Scientist: The binder covers a largely helical surface of uridine/cytidine kinase from Roseibium alexandrii.

The target sequence is: MLVLITGASCSGKTSFARNLSAVQPYQLDLYDGVETLLPELETRHPDAEGSVVIEGLLSGSVSASRELIERCDCVIVLQTPITIRLLRSLRRDGISGWIRFIRNEFAWSRYCAPLLKPSETTVPIRHVSWQPERVGPA

The starting minibinder is: MEDEFKFDFDDDIEGLKEDVEEYLEELKDDNGPEEVIKKIILKVALKILEFAGDKKKAEKIKDKFVKYIEKMAKNRGSIDVKEFLDFLEDI

Computed backbone of the complex, before any changes:
């Protein structure tokens, strides 16, 4: 079972992914684009018998990102309000967090979100709404 | 040509400023609630980038905006646009 947990910057992806999986999730920001993650998945999980969780923002080639999405049994999209996400970024990284947030917001709206439209994939997509005390499964 | 999107964190402040200005232009006629908030956040980002050589002033702008964001979180996440524009005039 392969699950992608994604969402705009600072939506709580890492925390949500760790609460979902007993095994440490794959973190997309540790890879140079999705195309560098795909070979590792094929080597380590050729027949996906266990639970595999991947979290992060899609990046790299469009074809690699589409391939990853189509391999998933489900994609979870965290819908944390932009004001809360910015606040998290600023508290974590200060002004550098603001710059990173803006670049990631551009990446989310121009690249990641379009790949997850119903017209672009048949994989089940679940949207998780933000709650004031926590971000987690509905 | 493959539409390859990479997170290339370029430290070029002028390049980032141009990207933000382009994004604001794309949103110019979008007046949905979330798009209005995005425009405000991007305008504050431009102010911070204009003072990239003055870290103390950039931090002051950031700290003032954080106060508004905390207030918005208490008020269902909405931004008071007039109050925010007054903030921009003070800097």
């Amino acid at each position: 079972m392969l699950v992608l947990i994604t969402g705009a910057s600072c939506s709580g992806k890492t925390s949500f992914a760790r609460n979902l999986s007993a095994v440490q999730p794959y973190q997309l920001d540790l890879y140079d684009g999705v195309e560098t993650l795909l070979p590792e998945l094929e080597t380590r999980h050729p027949d996906a018998e266990g639970s595999v969780v991947i979290e992060g923002l899609l990046s790299g080639s469009v074809s690699a990102s589409r391939e990853l999405i189509e391999r998933c049994d489900c994609v979870i999209v965290l819908q944390t309000p932009i004001t809360i996400r910015l606040l998290r970024s600023l508290r974590r990284d200060g002004i550098s967090g603001w710059i990173r947030f803006i670049r990631n917001e551009f990446a989310w709206s121009r690249y990641c979100a379009p790949l997850l439209k119903p017209s672009e994939t048949t994989v089940p997509i679940r949207h998780v709404s933000w709650q004031p005390e926590r971000v987690g499964p509905a | 040509m493959e539409d390859e999107f990479k997170f290339d964190f370029d430290d070029d402040i002028e390049g980032l400023k141009e990207d933000v200005e382009e994004y604001l232009e794309e949103l110019k006629d979008d007046n949905g609630p979330e798009e209005v908030i995005k425009k405000i956040i991007l305008k504050v980002a431009l102010k911070i980038l204009e003072f990239a050589g003055d870290k103390k002033k950039a931090e002051k702008i950031k700290d003032k905006f954080v106060k508004y964001i905390e207030k918005m979180a208490k008020n269902r996440g909405s931004i008071d646009v007039k109050e925010f524009l007054d903030f921009l005039e003070d800097i």

What is that surface like?

Colleague: Hydrophobic side chains, including the target's Ile82, Leu86, Ile95, Trp98, Ile99, Ile102 and Phe106, lie among charged ones such as Arg103, Glu105 and Arg110. Residues numbered below 80 here are the binder's, and higher ones the target's. All structures and outcomes are computed predictions, untested by experiment.

Scientist: How does p.Lys38Leu look for binding?

Colleague: Unremarkable, with predicted binding about unchanged. Leucine in helix 2 keeps lysine's contact with the target's Ile82 but loses the salt bridge to Glu105, which therefore seems dispensable. The parent sequence stays.

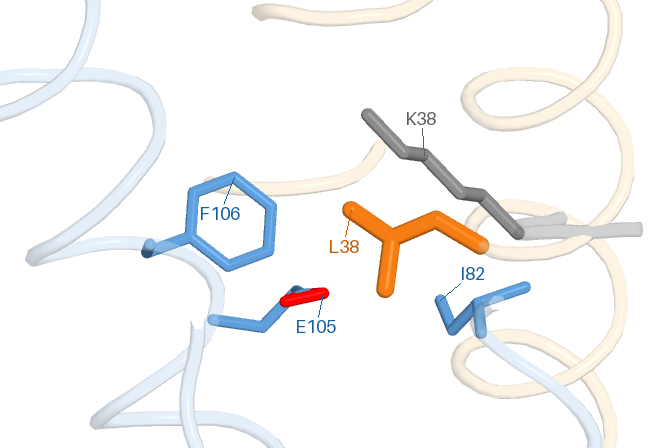
p.Lys38Leu near Ile82, Glu105 and Phe106, with the old side chain gray, the new one orange and target residues blue. Throughout, dashed lines are the polar contacts of just the one model drawn; the text goes by what most predictions agree on, which may be fewer bonds.

Scientist: Does p.Val44Gly sacrifice binding strength?

Colleague: No, predicted strength improves, and this mutant becomes the parent sequence. Valine in helix 2 rests against the target's Trp98, which glycine only grazes. The binder's Phe5 and Phe7 now reach Ile95 and Ile99, although helix 3 loses contacts with Leu86 and Leu90. Removing bulk may let the binder settle differently.

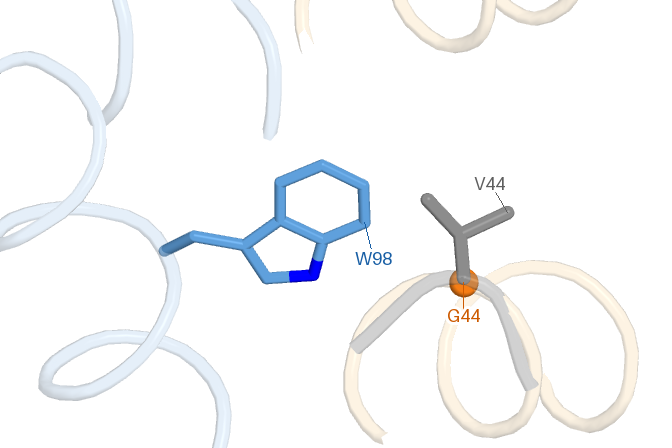
p.Val44Gly beside the target's Trp98.

Scientist: What is the effect of p.Lys62Tyr on affinity?

Colleague: Nothing discernible in the prediction, so it isn't kept. Lysine in helix 3 meets the target's Ile95 and Trp98. The tyrosine ring adds Leu90 and Gly94, but the binder's Glu59 leaves Ile95, perhaps offsetting that gain.

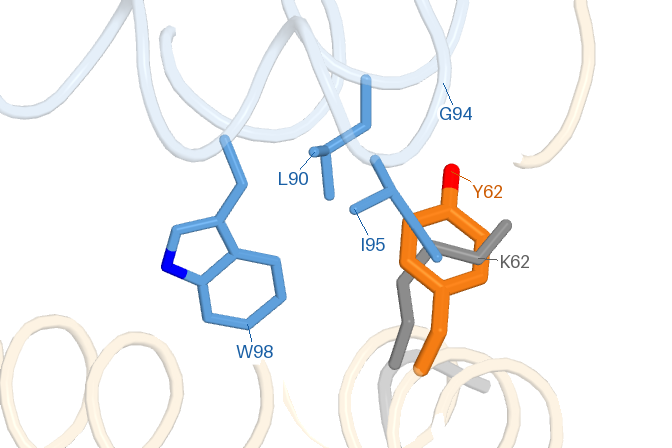
p.Lys62Tyr with the target's Leu90, Gly94, Ile95 and Trp98.

Scientist: Would replacing the parent sequence with p.Ile41Glu improve our hit?

Colleague: No, it's a predicted setback. Isoleucine in helix 2 lies against the target's Ile82 and Leu86. Glutamate retains only Ile82 and brings a negative charge close to Glu105. The binder shifts, gaining helix 1 contacts but losing those of Phe5 and Phe7. Repulsion and poorer packing probably both contribute.

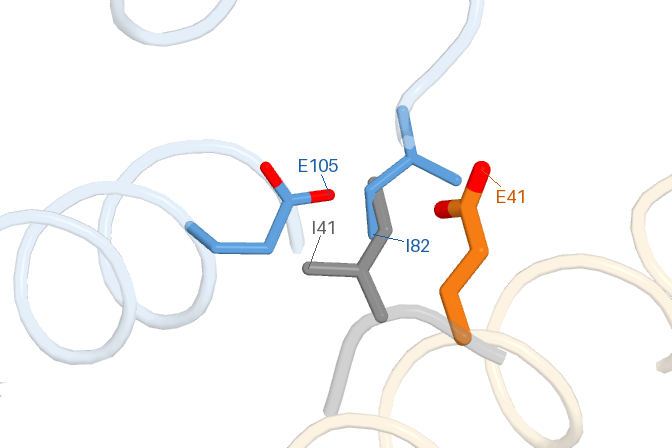
p.Ile41Glu near the target's Ile82 and Glu105, with the old binder laid onto the new pose.

Scientist: Can p.Val66Phe be regarded as beneficial?

Colleague: No, it is predicted to be detrimental. Valine in helix 3 just brushes the target's Leu87 and Leu90, while phenylalanine presses against both and Arg91. However, the binder's Phe9 and Leu16 lose Arg103, so the ring may disturb the fit elsewhere. Valine stays.

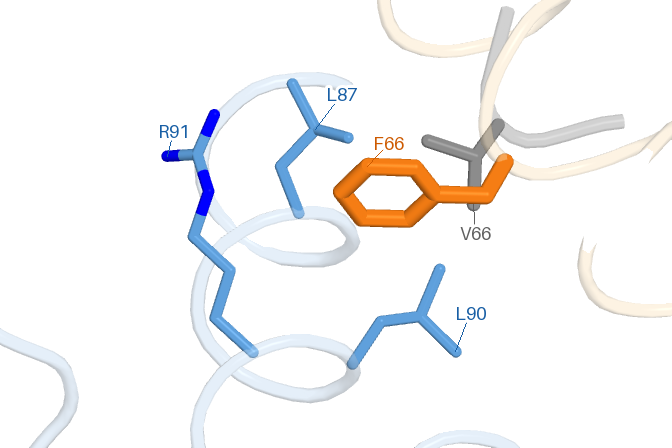
p.Val66Phe with the target's Leu87, Leu90 and Arg91.

Scientist: What does p.Ala45Gly/p.Ile48Trp/p.Leu49Ile/p.Glu70Asp do to binding?

Colleague: It greatly weakens predicted binding, and the mutant has no reliable placement. In the parent sequence, helix 2 sets Ala45 against the target's Trp98 and Ile102, Ile48 against Trp98, and Leu49 against Ile99, while Glu70 in helix 3 meets Leu87. Tryptophan could crowd this patch and glycine could loosen the helix, but no swap can be singled out.

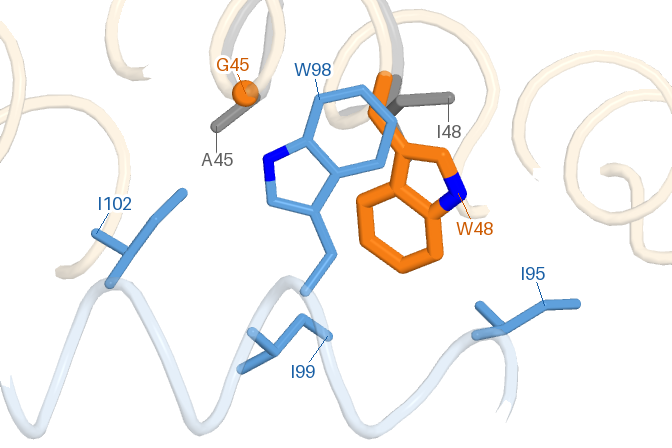
p.Ala45Gly/p.Ile48Trp near the target's Ile95, Trp98, Ile99 and Ile102.

Scientist: How does p.Glu26Lys look?

Colleague: Predicted binding is much the same, and the parent sequence stands. Reversing this helix 1 charge breaks a salt bridge with the target's Arg110, and lysine finds no lasting partner. The binder's Asp19 pairs with Arg110 instead, which may compensate.

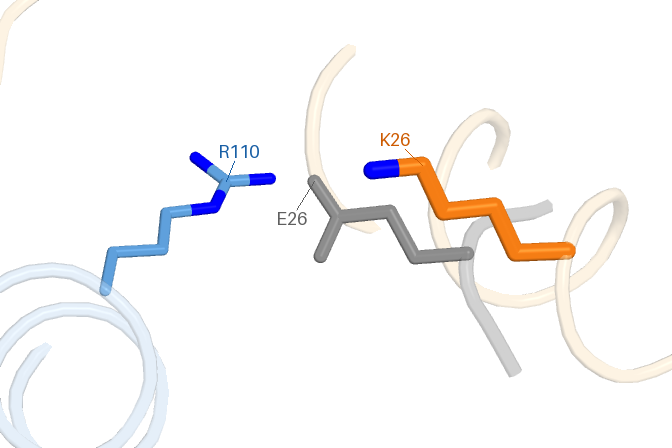
p.Glu26Lys near the target's Arg110.

Scientist: Does p.Leu42Gln cost binding strength?

Colleague: Yes, a great deal in the prediction, so it is dropped. Leucine in helix 2 sits against the target's Ile102; with glutamine, the binder's position becomes uncertain. A polar amide probably suits that hydrophobic spot poorly.

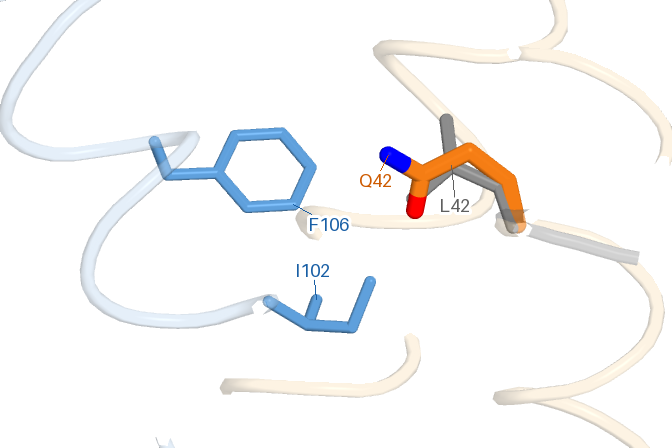
p.Leu42Gln near the target's Ile102 and Phe106.

Scientist: How does p.Ala58Met/p.Lys62Arg affect affinity?

Colleague: Predicted affinity decreases, and neither helix 3 swap is kept. Methionine rests on the target's Ile95, which alanine hardly reaches. Arginine keeps lysine's Ile95 contact but gives up Trp98. The binder's Phe5, Phe7 and Glu59 also lose contacts. Crowding around Ile95 is plausible, with either swap responsible.

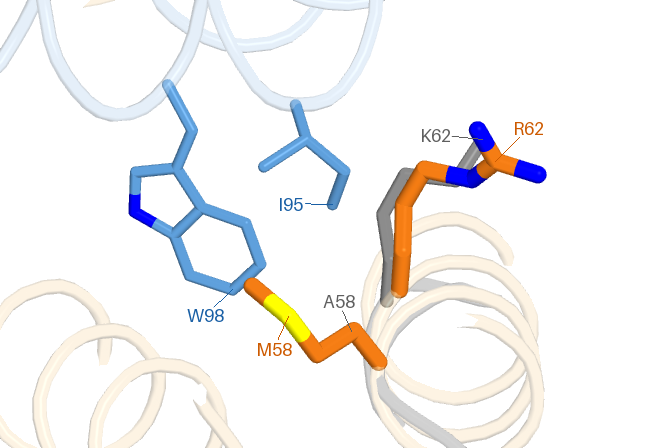
p.Ala58Met/p.Lys62Arg with the target's Ile95 and Trp98.

Scientist: Would p.Ile41Leu be an improvement on the parent sequence?

Colleague: No, a step back in the prediction. Isoleucine's fit against the target's Ile82 and Leu86 gives way to an uncertain binding arrangement. Leucine is similarly hydrophobic but branches differently, so shape seems to matter here as well as polarity.

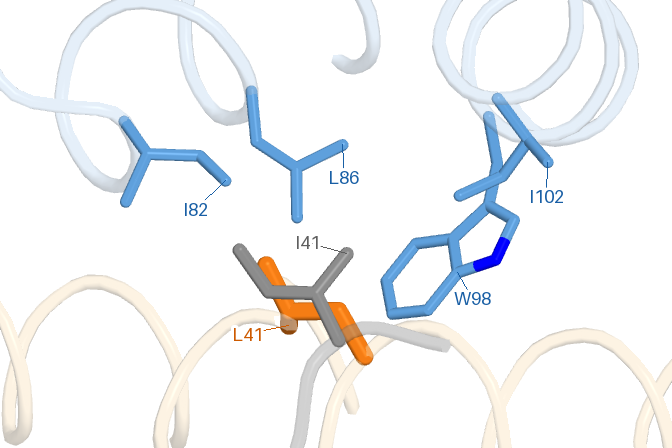
p.Ile41Leu near the target's Ile82, Leu86, Trp98 and Ile102.

Scientist: Is p.Lys62Ile beneficial for engaging the target?

Colleague: No, it is predicted to be severely detrimental, with no dependable bound structure, and lysine stays. Lysine and tyrosine both reach the target's Ile95 and Trp98. Isoleucine, shorter and branched near the backbone, may be unable to fit that way.

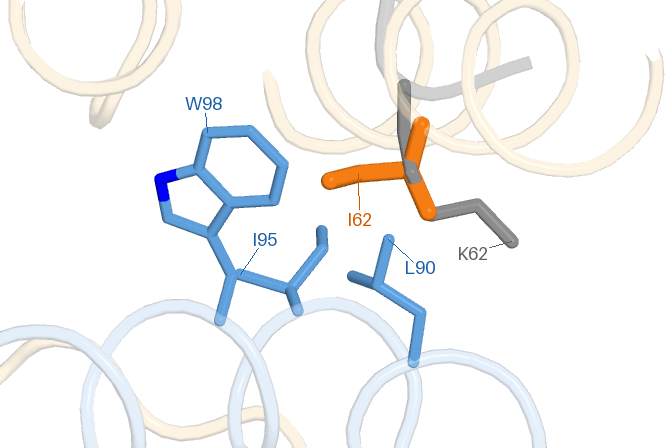
p.Lys62Ile near the target's Leu90, Ile95 and Trp98.

Scientist: What does p.Met72Leu do to binding?

Colleague: It strengthens predicted binding, giving a new parent sequence. Methionine in helix 3 has no consistent target contact by this stage, and leucine only skims the target's Thr83, while the binder's Phe9 and Leu16 lose Arg103. These contacts don't explain the gain.

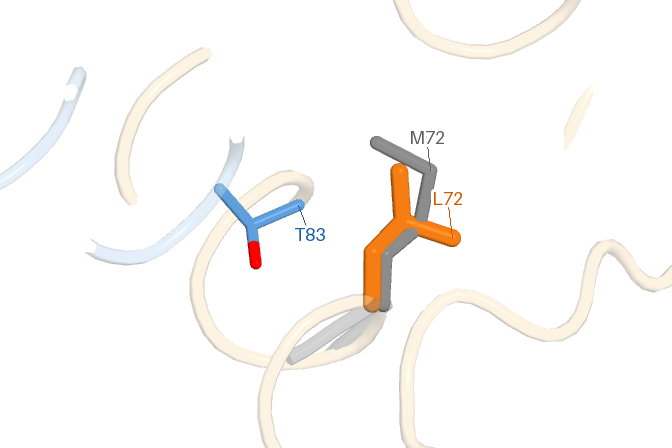
p.Met72Leu beside the target's Thr83.

Scientist: How does p.Asp19Glu/p.Ala45Leu look for binding?

Colleague: Promising: predicted binding improves, and both swaps carry forward. Glutamate in helix 1 keeps aspartate's salt bridge with the target's Arg103. Where alanine meets only Trp98, leucine also reaches Ile99 and Ile102. The binder's Glu26 gains Phe106 while Leu49 leaves Ile99. Fuller hydrophobic packing may help, though neither swap is tested alone.

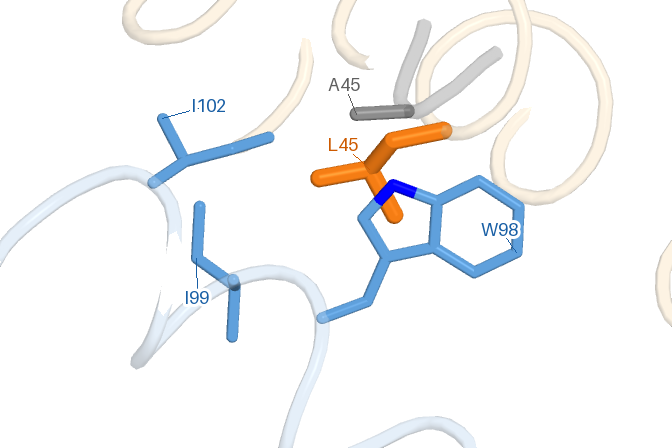
p.Ala45Leu with the target's Trp98, Ile99 and Ile102.

Scientist: Does p.Asp11Glu/p.Ile48Val/p.Lys62Tyr/p.Gly77Asp sacrifice strength?

Colleague: No, predicted strength rises, and this becomes the parent sequence. Two loop positions without stable target contacts acquire them: Glu11 forms a salt bridge with Arg103, and Asp77 hydrogen-bonds to Thr83, which the binder's Ile37 releases. Val48 keeps isoleucine's contact with Trp98, and Tyr62 again adds Leu90 and Gly94. Tyrosine alone makes little difference in the earlier parent sequence, so the credit stays with the combination.

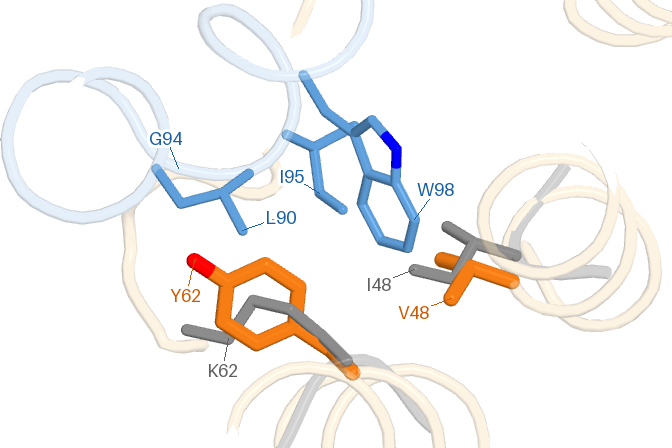
p.Ile48Val/p.Lys62Tyr with the target's Leu90, Gly94, Ile95 and Trp98.

Scientist: What is the effect of p.Val20Leu on affinity?

Colleague: No clear effect is predicted, so valine stays. Leucine extends from helix 1 to the target's Ile102, where valine makes no regular contact, but the binder's Ile41 loses Trp98. The changes may cancel.

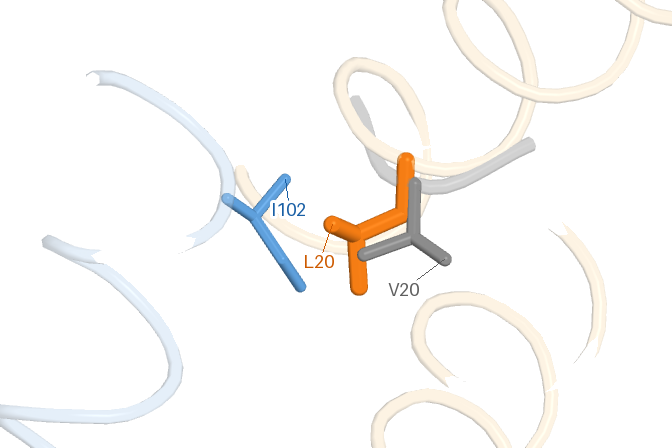
p.Val20Leu beside the target's Ile102.

Scientist: Would moving to p.Glu19Ser/p.Ile37Leu/p.Tyr62Asp/p.Phe65Tyr improve our hit?

Colleague: No, it's a large predicted setback, with no trustworthy placement. Serine cannot keep Glu19's salt bridge with the target's Arg103, and leucine reshapes the side chain facing Ile82. Aspartate replaces the ring against Ile95 and Trp98 with a charge, while tyrosine adds a hydroxyl where Phe65 meets Leu86 and Trp98. Any of these could contribute.

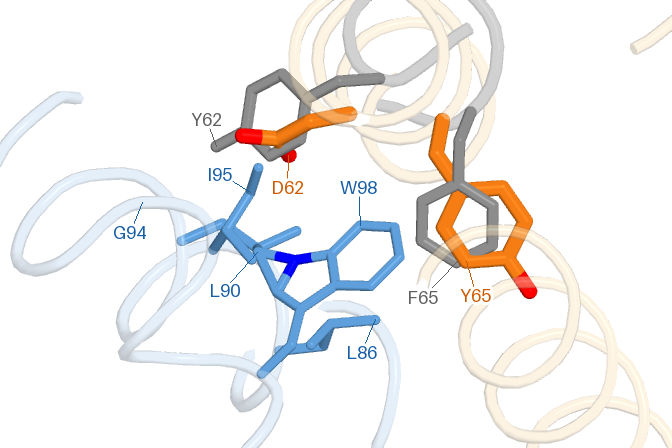
p.Tyr62Asp/p.Phe65Tyr near the target's Leu86, Leu90, Gly94, Ile95 and Trp98.

Scientist: Which design is best overall?

Colleague: The one carrying p.Asp11Glu/p.Asp19Glu/p.Val44Gly/p.Ala45Leu/p.Ile48Val/p.Lys62Tyr/p.Met72Leu/p.Gly77Asp. It is predicted to bind far better than the start, with a confidently modelled interface.

Its sequence is: MEDEFKFDFDEDIEGLKEEVEEYLEELKDDNGPEEVIKKIILKGLLKVLEFAGDKKKAEKIYDKFVKYIEKLAKNRDSIDVKEFLDFLEDI

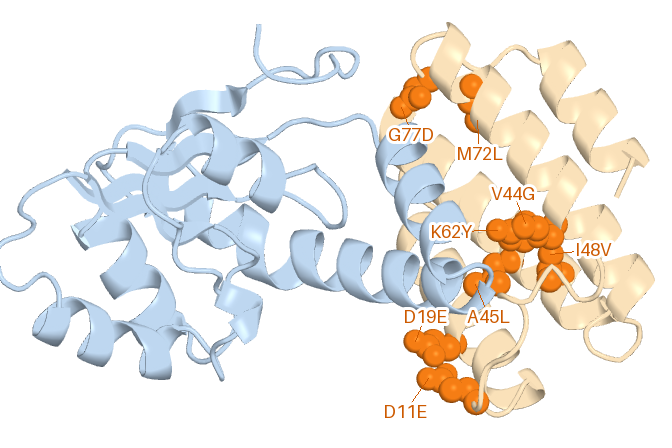
The final complex, with the target pale blue, the binder pale orange and side chains that differ from the start as orange spheres.

Scientist: So what does this target want from a binder?

Colleague: The predictions favor a closely fitted hydrophobic face around the target's Leu86, Trp98 and Ile102. The binder's Ile41 and Leu42 are central, joined in the best design by Leu45, Val48, Phe65 and Ile69. They favor glycine over valine at 44, leucine over methionine at 72, and lysine or tyrosine at 62, reaching Ile95 and Trp98.

Around that face, the favored design offers glutamates at 11 and 19 to Arg103 and aspartate at 77 to Thr83, though their separate contributions are unknown. The salt bridges from 26 and 38 each appear expendable. The predictions argue against glutamate or even leucine at 41, glutamine at 42, isoleucine at 62 and phenylalanine at 66.